# Substitutions in a helical minibinder against a Geoalkalibacter response regulator domain

The starting design was a 65-residue minibinder directed at a response regulatory domain-containing protein from Geoalkalibacter. All structures, and all verdicts on binding, came from computation rather than measurement.

Target sequence: MAKKKILVLDDKHFSRVCSAILEREGFVPVIPESDKFFDTIHRWTDYGLVVASYPIAEKFVEKIQHTGTPVIVLSDFVNHEILESLKQFEICRCLIKPLDFENFIGIVGEMLDDGISIRGGYSLA

Starting design: QESKEELRAELEALLKSFQKTVRRARRRIAESEDPEEAIRYFKAMKANQKKFYKAAFKLIEKIAQ

The predicted pose of the binder on its target:
């Protein structure tokens, strides 16, 4: 069963930690090496979810908004500007940092296109 | 000169500790009737978040070596 990738777009420390947590839960996170990453994506069907900080999500909205790919937007705060910006995405949830990672993992699983069958992997490993 | 097993255990302990702190802060904010108290909890959590991600990053990098 092919697992869809999760793009993780935040600061260096958050992105690495978030990716490590996602990997442990059986997901396939990808941290782009540069801003040009979006120009190199040829098959959006390989990506099931984007997790991005608000400034980064805003920067790349034109590249994401018509792909049908769900987006989790991470923010330190909520204001009218952020709420208006979120309307540009078809499938979007906004989460306020600091994250409850157990809750975050549940939301990630809910938003992905295909199911992740290994949630019980802790008990089997 | 910690083993990878010891580093993973340390990381798990750090994650659990931070998770409890986040849940306590969110509960305190939800229960607060005083906006100034809620703001103080948010500020404390931002400072703790920065320290947590930096410490967790170091452990993850050591495990990956």

The binder laid two helices against the target. Helix 1 reached from target Ile21 and Arg24 to the mostly loop segment between Ile96 and Glu102. Helix 2 covered the target helix bearing Lys12 through Ala20 and also met target Pro98 and Phe101. The starting design served as the first running best.

## Design 1: Q49H and F57R

Binder Gln49 rested on target Pro98, and Phe57 lay against target Lys12, His13 and Arg16. Per the model, Q49H with F57R probably impaired recognition of the target. No reliable pose emerged. Arginine may have been repelled by the positively charged Lys12 and Arg16.

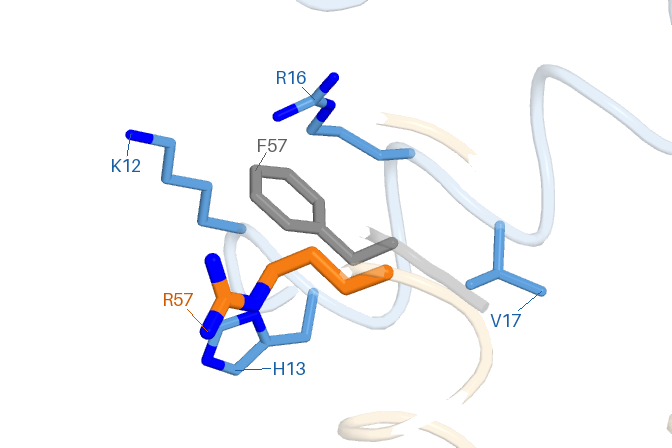
F57R near target Lys12, His13, Arg16 and Val17, with the old side chain gray, the new one orange and target residues blue. The close-ups each come from a single predicted structure, whose polar contacts are dashed; the text follows the consensus of the predictions, so the two can differ.

## Design 2: L15Y and R23Y

Binder Leu15 touched target Ile21, while Arg23 formed salt bridges with target Asp100 and Glu102. Compared with the running best, the pair produced looser predicted binding. The complex was not modelled with confidence, but a bulky tyrosine may have fitted poorly against Ile21.

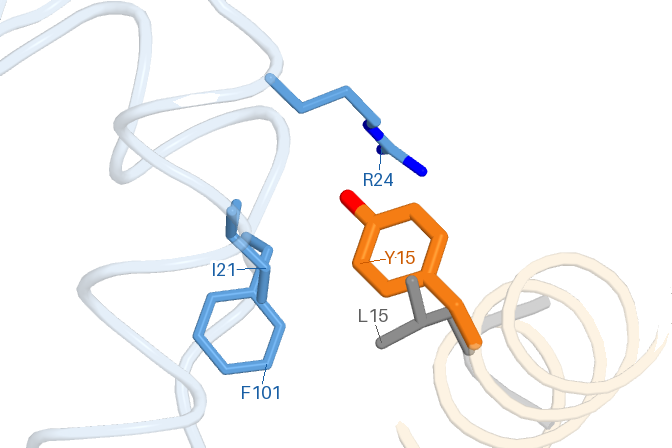
L15Y near target Ile21, Arg24 and Phe101.

## Design 3: E12S and R23Y

Binder Glu12 paired with target Arg24, and Arg23 with target Asp100 and Glu102. Introduced into the running best, these substitutions produced essentially no net change in computed binding and were not kept. Neither new residue held a steady contact. Binder Gln19 lost its hydrogen bond to Asp100, while binder Lys46 gained contact with target Pro98. The salt bridges seemed dispensable here, which pointed toward L15Y as the problem in design 2.

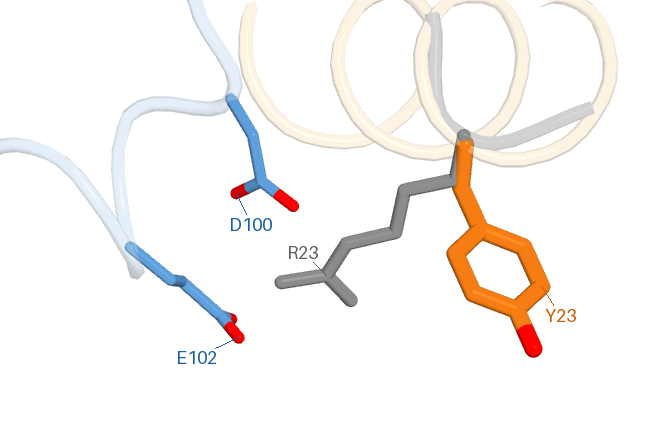
R23Y near target Asp100 and Glu102.

## Design 4: Q49N and F57Y

Binder Gln49 met target Pro98, and Phe57 covered target Lys12, His13 and Arg16. The pair was expected to leave binding about as it was, so the running best stood. Asn49 and Tyr57 touched the same partners, as suited two conservative substitutions.

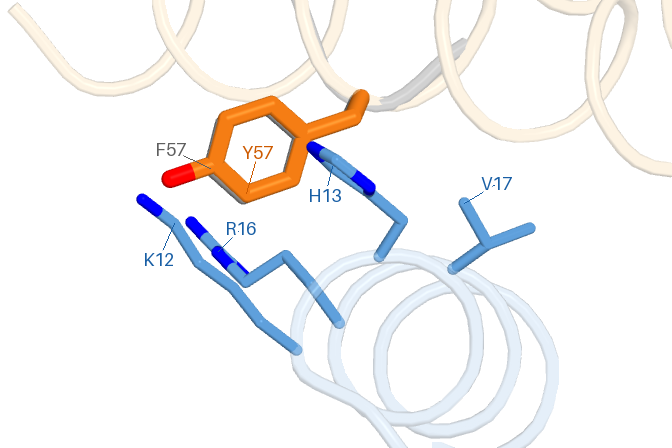
F57Y near target Lys12, His13, Arg16 and Val17.

## Design 5: R23E and R26Q

Binder Arg23 bridged to target Asp100 and Glu102, and Arg26 hydrogen-bonded to the backbone of target Ile96 and Pro98. Predicted binding after both substitutions was weaker, with no dependable pose. Glutamate may have repelled the two acids, and glutamine may have been too short to reach the backbone.

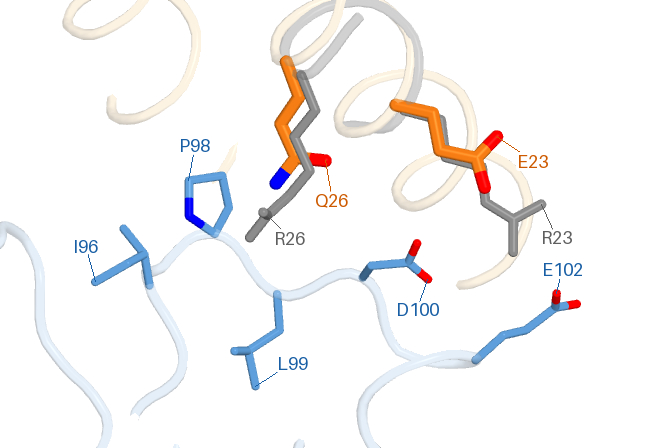
R26Q and R23E near target Ile96, Pro98, Leu99, Asp100 and Glu102.

## Design 6: R26I and M45S

Binder Arg26 held the target backbone at Ile96 and Pro98, and Met45 leaned on Pro98. Per the model, the pair probably impaired recognition. The binder's placement was uncertain. Isoleucine's side chain cannot donate hydrogen bonds and serine offers little nonpolar surface, so both may have loosened the grip around Pro98.

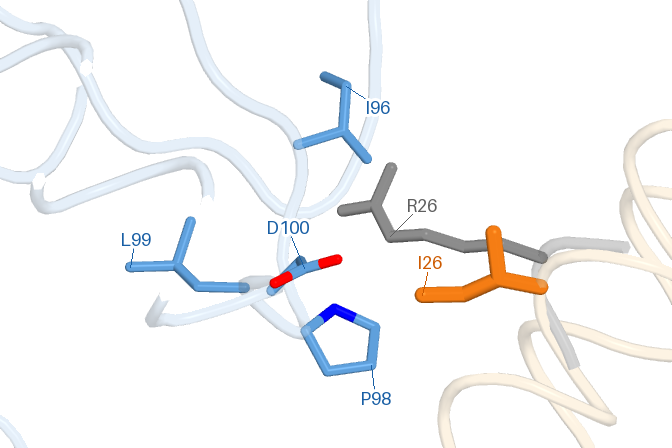
R26I, laid onto the earlier design's pose, near target Ile96, Pro98, Leu99 and Asp100.

## Design 7: R26M and F57T

Binder Arg26 bonded to the target backbone, and Phe57 spanned target Lys12, His13 and Arg16. Against the running best, the pair produced looser modelled binding and no trustworthy pose. Methionine offered length without hydrogen-bond donors, and threonine probably covered less than the ring had.

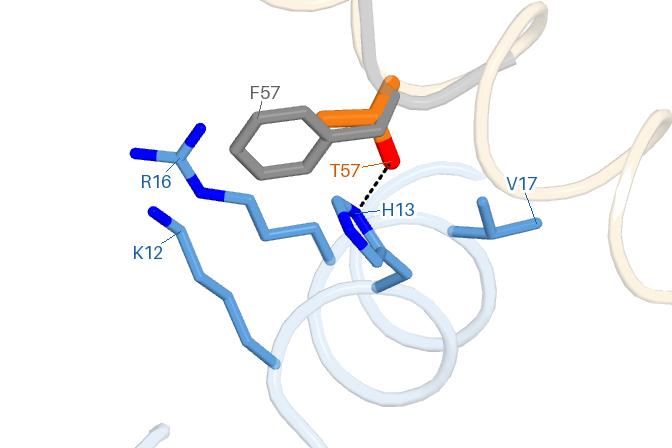
F57T near target Lys12, His13, Arg16 and Val17.

## Design 8: F18V and R26E

Binder Phe18 only grazed target Pro98, while Arg26 bonded to the backbone there and at Ile96. Introduced into the running best, the pair produced a predicted loss in binding. No convincing complex formed. A carboxylate would be a poor partner for the backbone carbonyls that arginine presumably engaged.

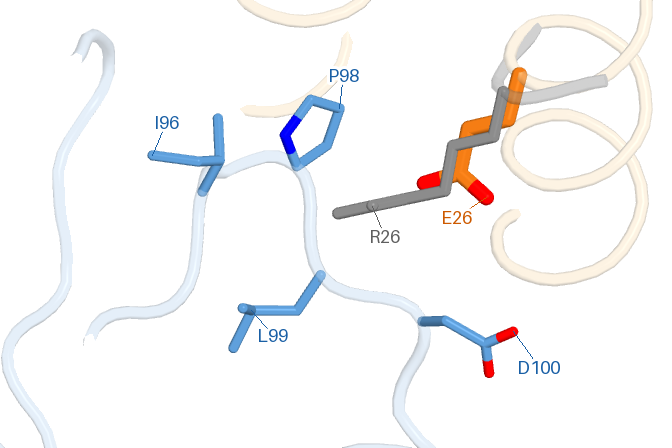
R26E, laid onto the earlier design's pose, near target Ile96, Pro98, Leu99 and Asp100.

## Design 9: F18H and Q19N

Binder Phe18 brushed target Pro98, and Gln19 hydrogen-bonded to target Asp100. The pair was expected to improve binding greatly and became the running best. His18 hydrogen-bonded to the backbone of target Leu99 and lay against Phe101. Asn19 touched Asp100 and Phe101 and bonded to the Phe101 backbone. Binder Arg23 stopped resting on Asp100 but kept its salt bridges. Compact polar side chains apparently suited this exposed backbone, though the credit could not be divided.

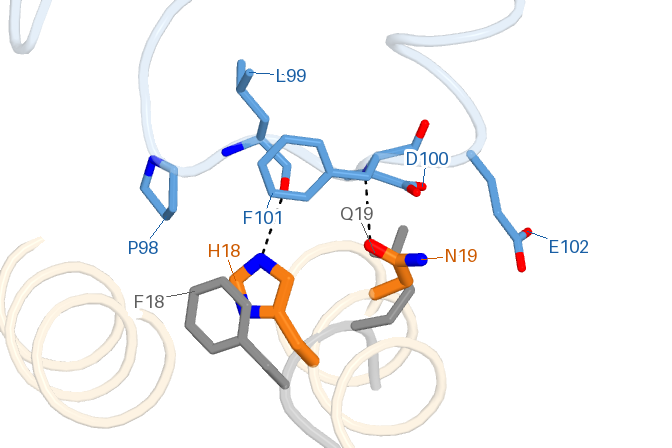
Q19N and F18H near target Pro98, Leu99, Asp100, Phe101 and Glu102.

## Design 10: R23G and A56K

Binder Arg23 paired with target Asp100 and Glu102, and Ala56 sat against target Val17. Computed binding after these substitutions was much weaker, and the pose was unresolved. Lysine probably crowded a tight, nonpolar spot, and glycine may have destabilized helix 1.

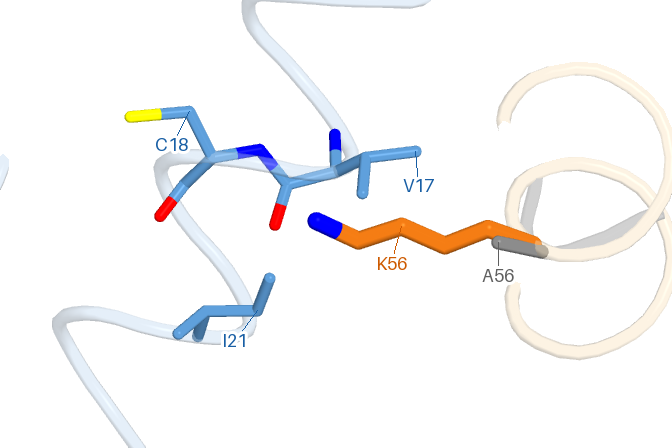
A56K, laid onto the earlier design's pose, near target Val17, Cys18 and Ile21.

## Design 11: E12D and A56V

Binder Glu12 formed a salt bridge with target Arg24, and Ala56 met target Val17. Per the model, the pair probably impaired recognition severely. No reliable pose was found. Since position 12 had tolerated losing its salt bridge, crowding by the branched valine seemed the likelier cause.

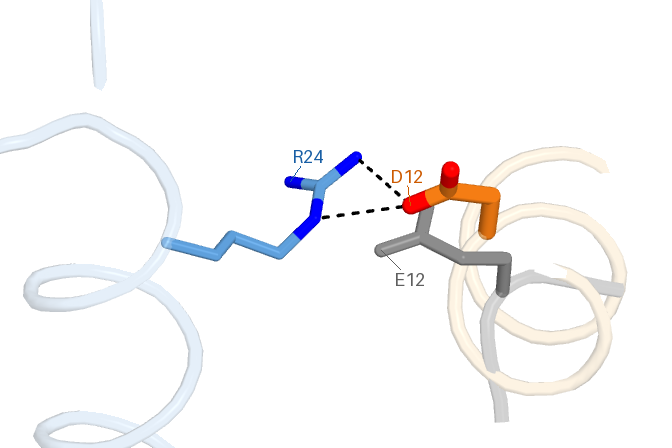
E12D near target Arg24.

## Design 12: E12A and F57Y

Binder Glu12 paired with target Arg24, and Phe57 touched target Lys12, His13 and Arg16. Compared with the running best, the pair produced tighter predicted binding and was carried forward. Ala12 scarcely reached Arg24, and Tyr57 lay on His13 and Arg16 but left Lys12. The contacts did not explain the gain.

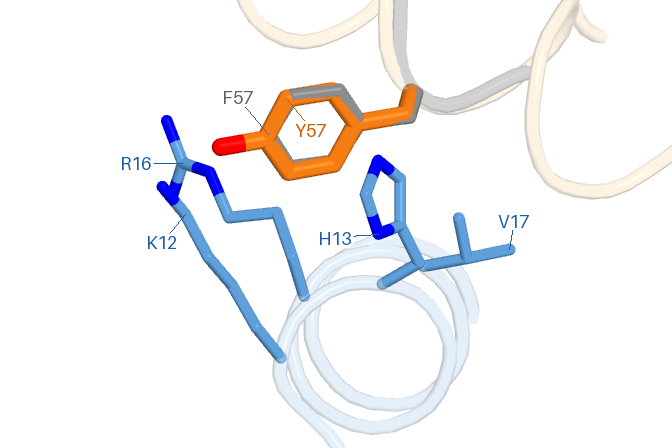
F57Y near target Lys12, His13, Arg16 and Val17.

## Design 13: R26I and E61A

Binder Arg26 bonded to the backbone of target Ile96 and Pro98, and Glu61 formed a salt bridge with target Arg16. Introduced into the running best, the pair produced a large loss in modelled binding. The pose was uncertain, perhaps because polar anchors had gone from both helices.

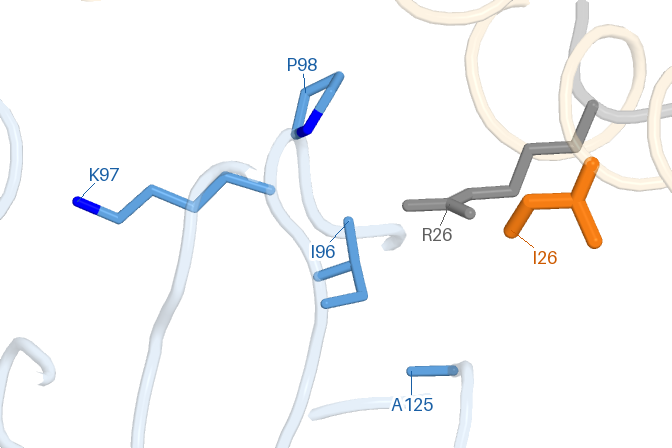
R26I near target Ile96, Lys97, Pro98 and Ala125.

## Design 14: R26L and I60E

Binder Arg26 held the target backbone, and Ile60 nestled against target Arg16, Val17 and Ala20. The pair was expected to weaken binding greatly, and it gave no credible pose. Leucine could not replace the hydrogen bonds, and glutamate probably put charge against nonpolar Val17 and Ala20.

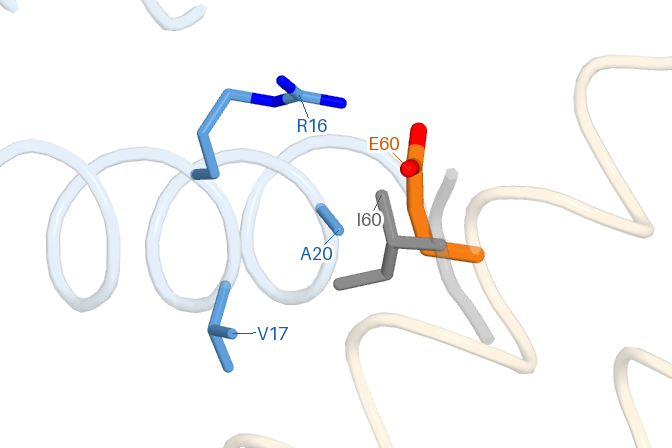
I60E near target Arg16, Val17 and Ala20.

## Design 15: A12L and F42Y

Binder Ala12 skimmed target Arg24, and Phe42 skimmed target Asp76. Predicted binding after these substitutions was much weaker. Leu12 settled against Arg24, while Tyr42 still only grazed Asp76. These contacts offered no clear reason for the loss.

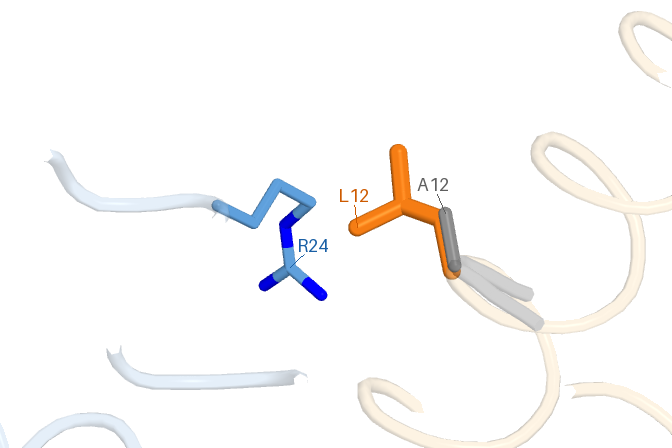
A12L near target Arg24.

## Design 16: H18Q and Y57E

Binder His18 bonded to the backbone of target Leu99 and touched Phe101, while Tyr57 covered target His13 and Arg16. Per the model, the pair probably impaired recognition severely, leaving no dependable pose. Both substitutions removed rings, whose flat surfaces may have mattered more than any attraction between glutamate and Arg16.

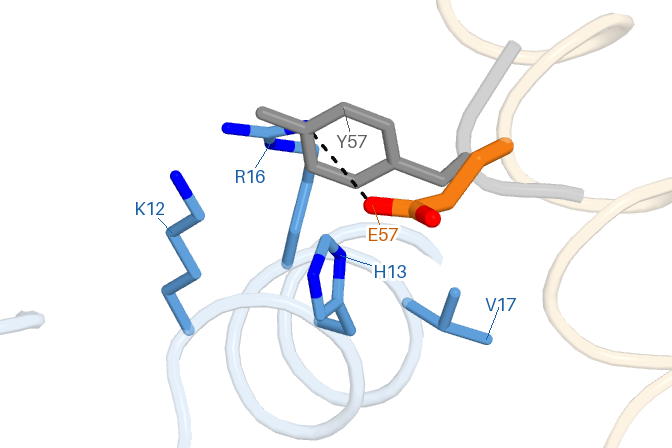
Y57E near target Lys12, His13, Arg16 and Val17.

## Design 17: F42R and Y53I

Binder Phe42 lay just within reach of target Asp76, and Tyr53 contacted target Phe14, Val17 and Phe101. Against the running best, the pair produced much tighter predicted binding and was kept. Arg42 had no steady partner. Ile53 retained Phe14 and Val17 and exchanged Phe101 for His13, while binder Arg23 again rested on target Asp100. The smaller isoleucine may have fitted this nonpolar patch more closely, although its effect was not isolated.

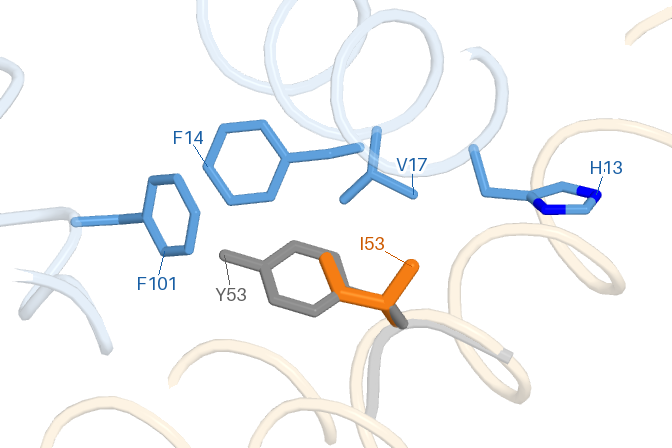
Y53I near target His13, Phe14, Val17 and Phe101.

## Design 18: R40V and I60L

Binder Arg40 had no lasting target contact, and Ile60 touched target Arg16, Val17 and Ala20. Introduced into the running best, the pair produced essentially no net change in computed binding and was not kept. Val40 likewise made no steady contact. Leu60 kept the same partners and added a backbone hydrogen bond with Arg16, while binder Glu61 lost its salt bridge to that residue. Either aliphatic side chain seemed to suit position 60.

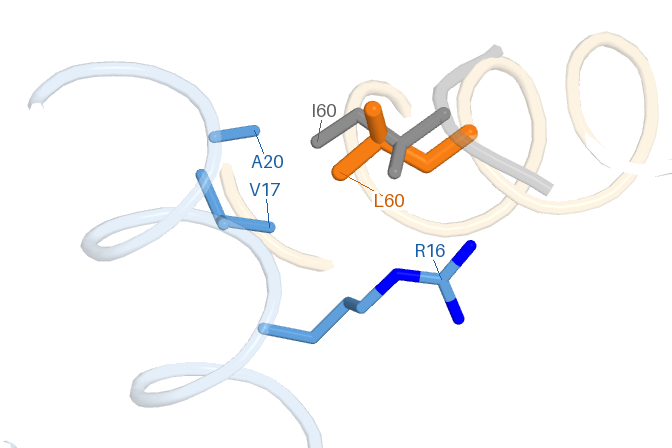
I60L near target Arg16, Val17 and Ala20.

## What this target wants from a binder

Design 17 was the overall best, carrying E12A, F18H, Q19N, F42R, Y53I and F57Y. Its interface was modelled with confidence, and its predicted binding was far stronger than that of the starting design.

Final design: QESKEELRAELAALLKSHNKTVRRARRRIAESEDPEEAIRYRKAMKANQKKFIKAAYKLIEKIAQ

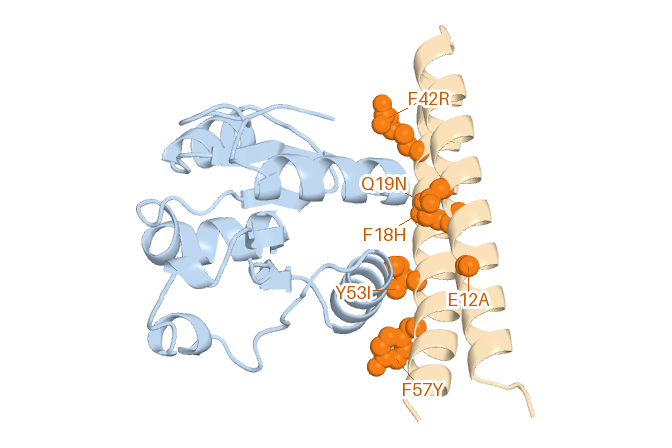
The final complex, with the target pale blue, the binder pale orange and side chains that differ from the start as orange spheres.

Because substitutions came in pairs, preferences at single positions remained inferences. Along the target segment from Ile96 to Phe101, the predictions favored hydrogen bonds to the backbone from binder His18, Asn19 and Arg26. Every design that replaced Arg26 fared worse. Binder Val22, Met45 and Gln49 surrounded target Pro98.

Around target Val17, the predictions favored close nonpolar contact from binder Phe52, Ile53, a small Ala56, and isoleucine or leucine at 60. They also favored an aromatic ring at 57 against target His13 and Arg16, and leucine at 15 against target Ile21. The salt bridges from binder positions 12, 23 and 61 could each be lost in some design without a predicted penalty.

The predictions argued against extra bulk at binder positions 15 and 56, charged or small residues at 57, and glutamate at 23 or 60.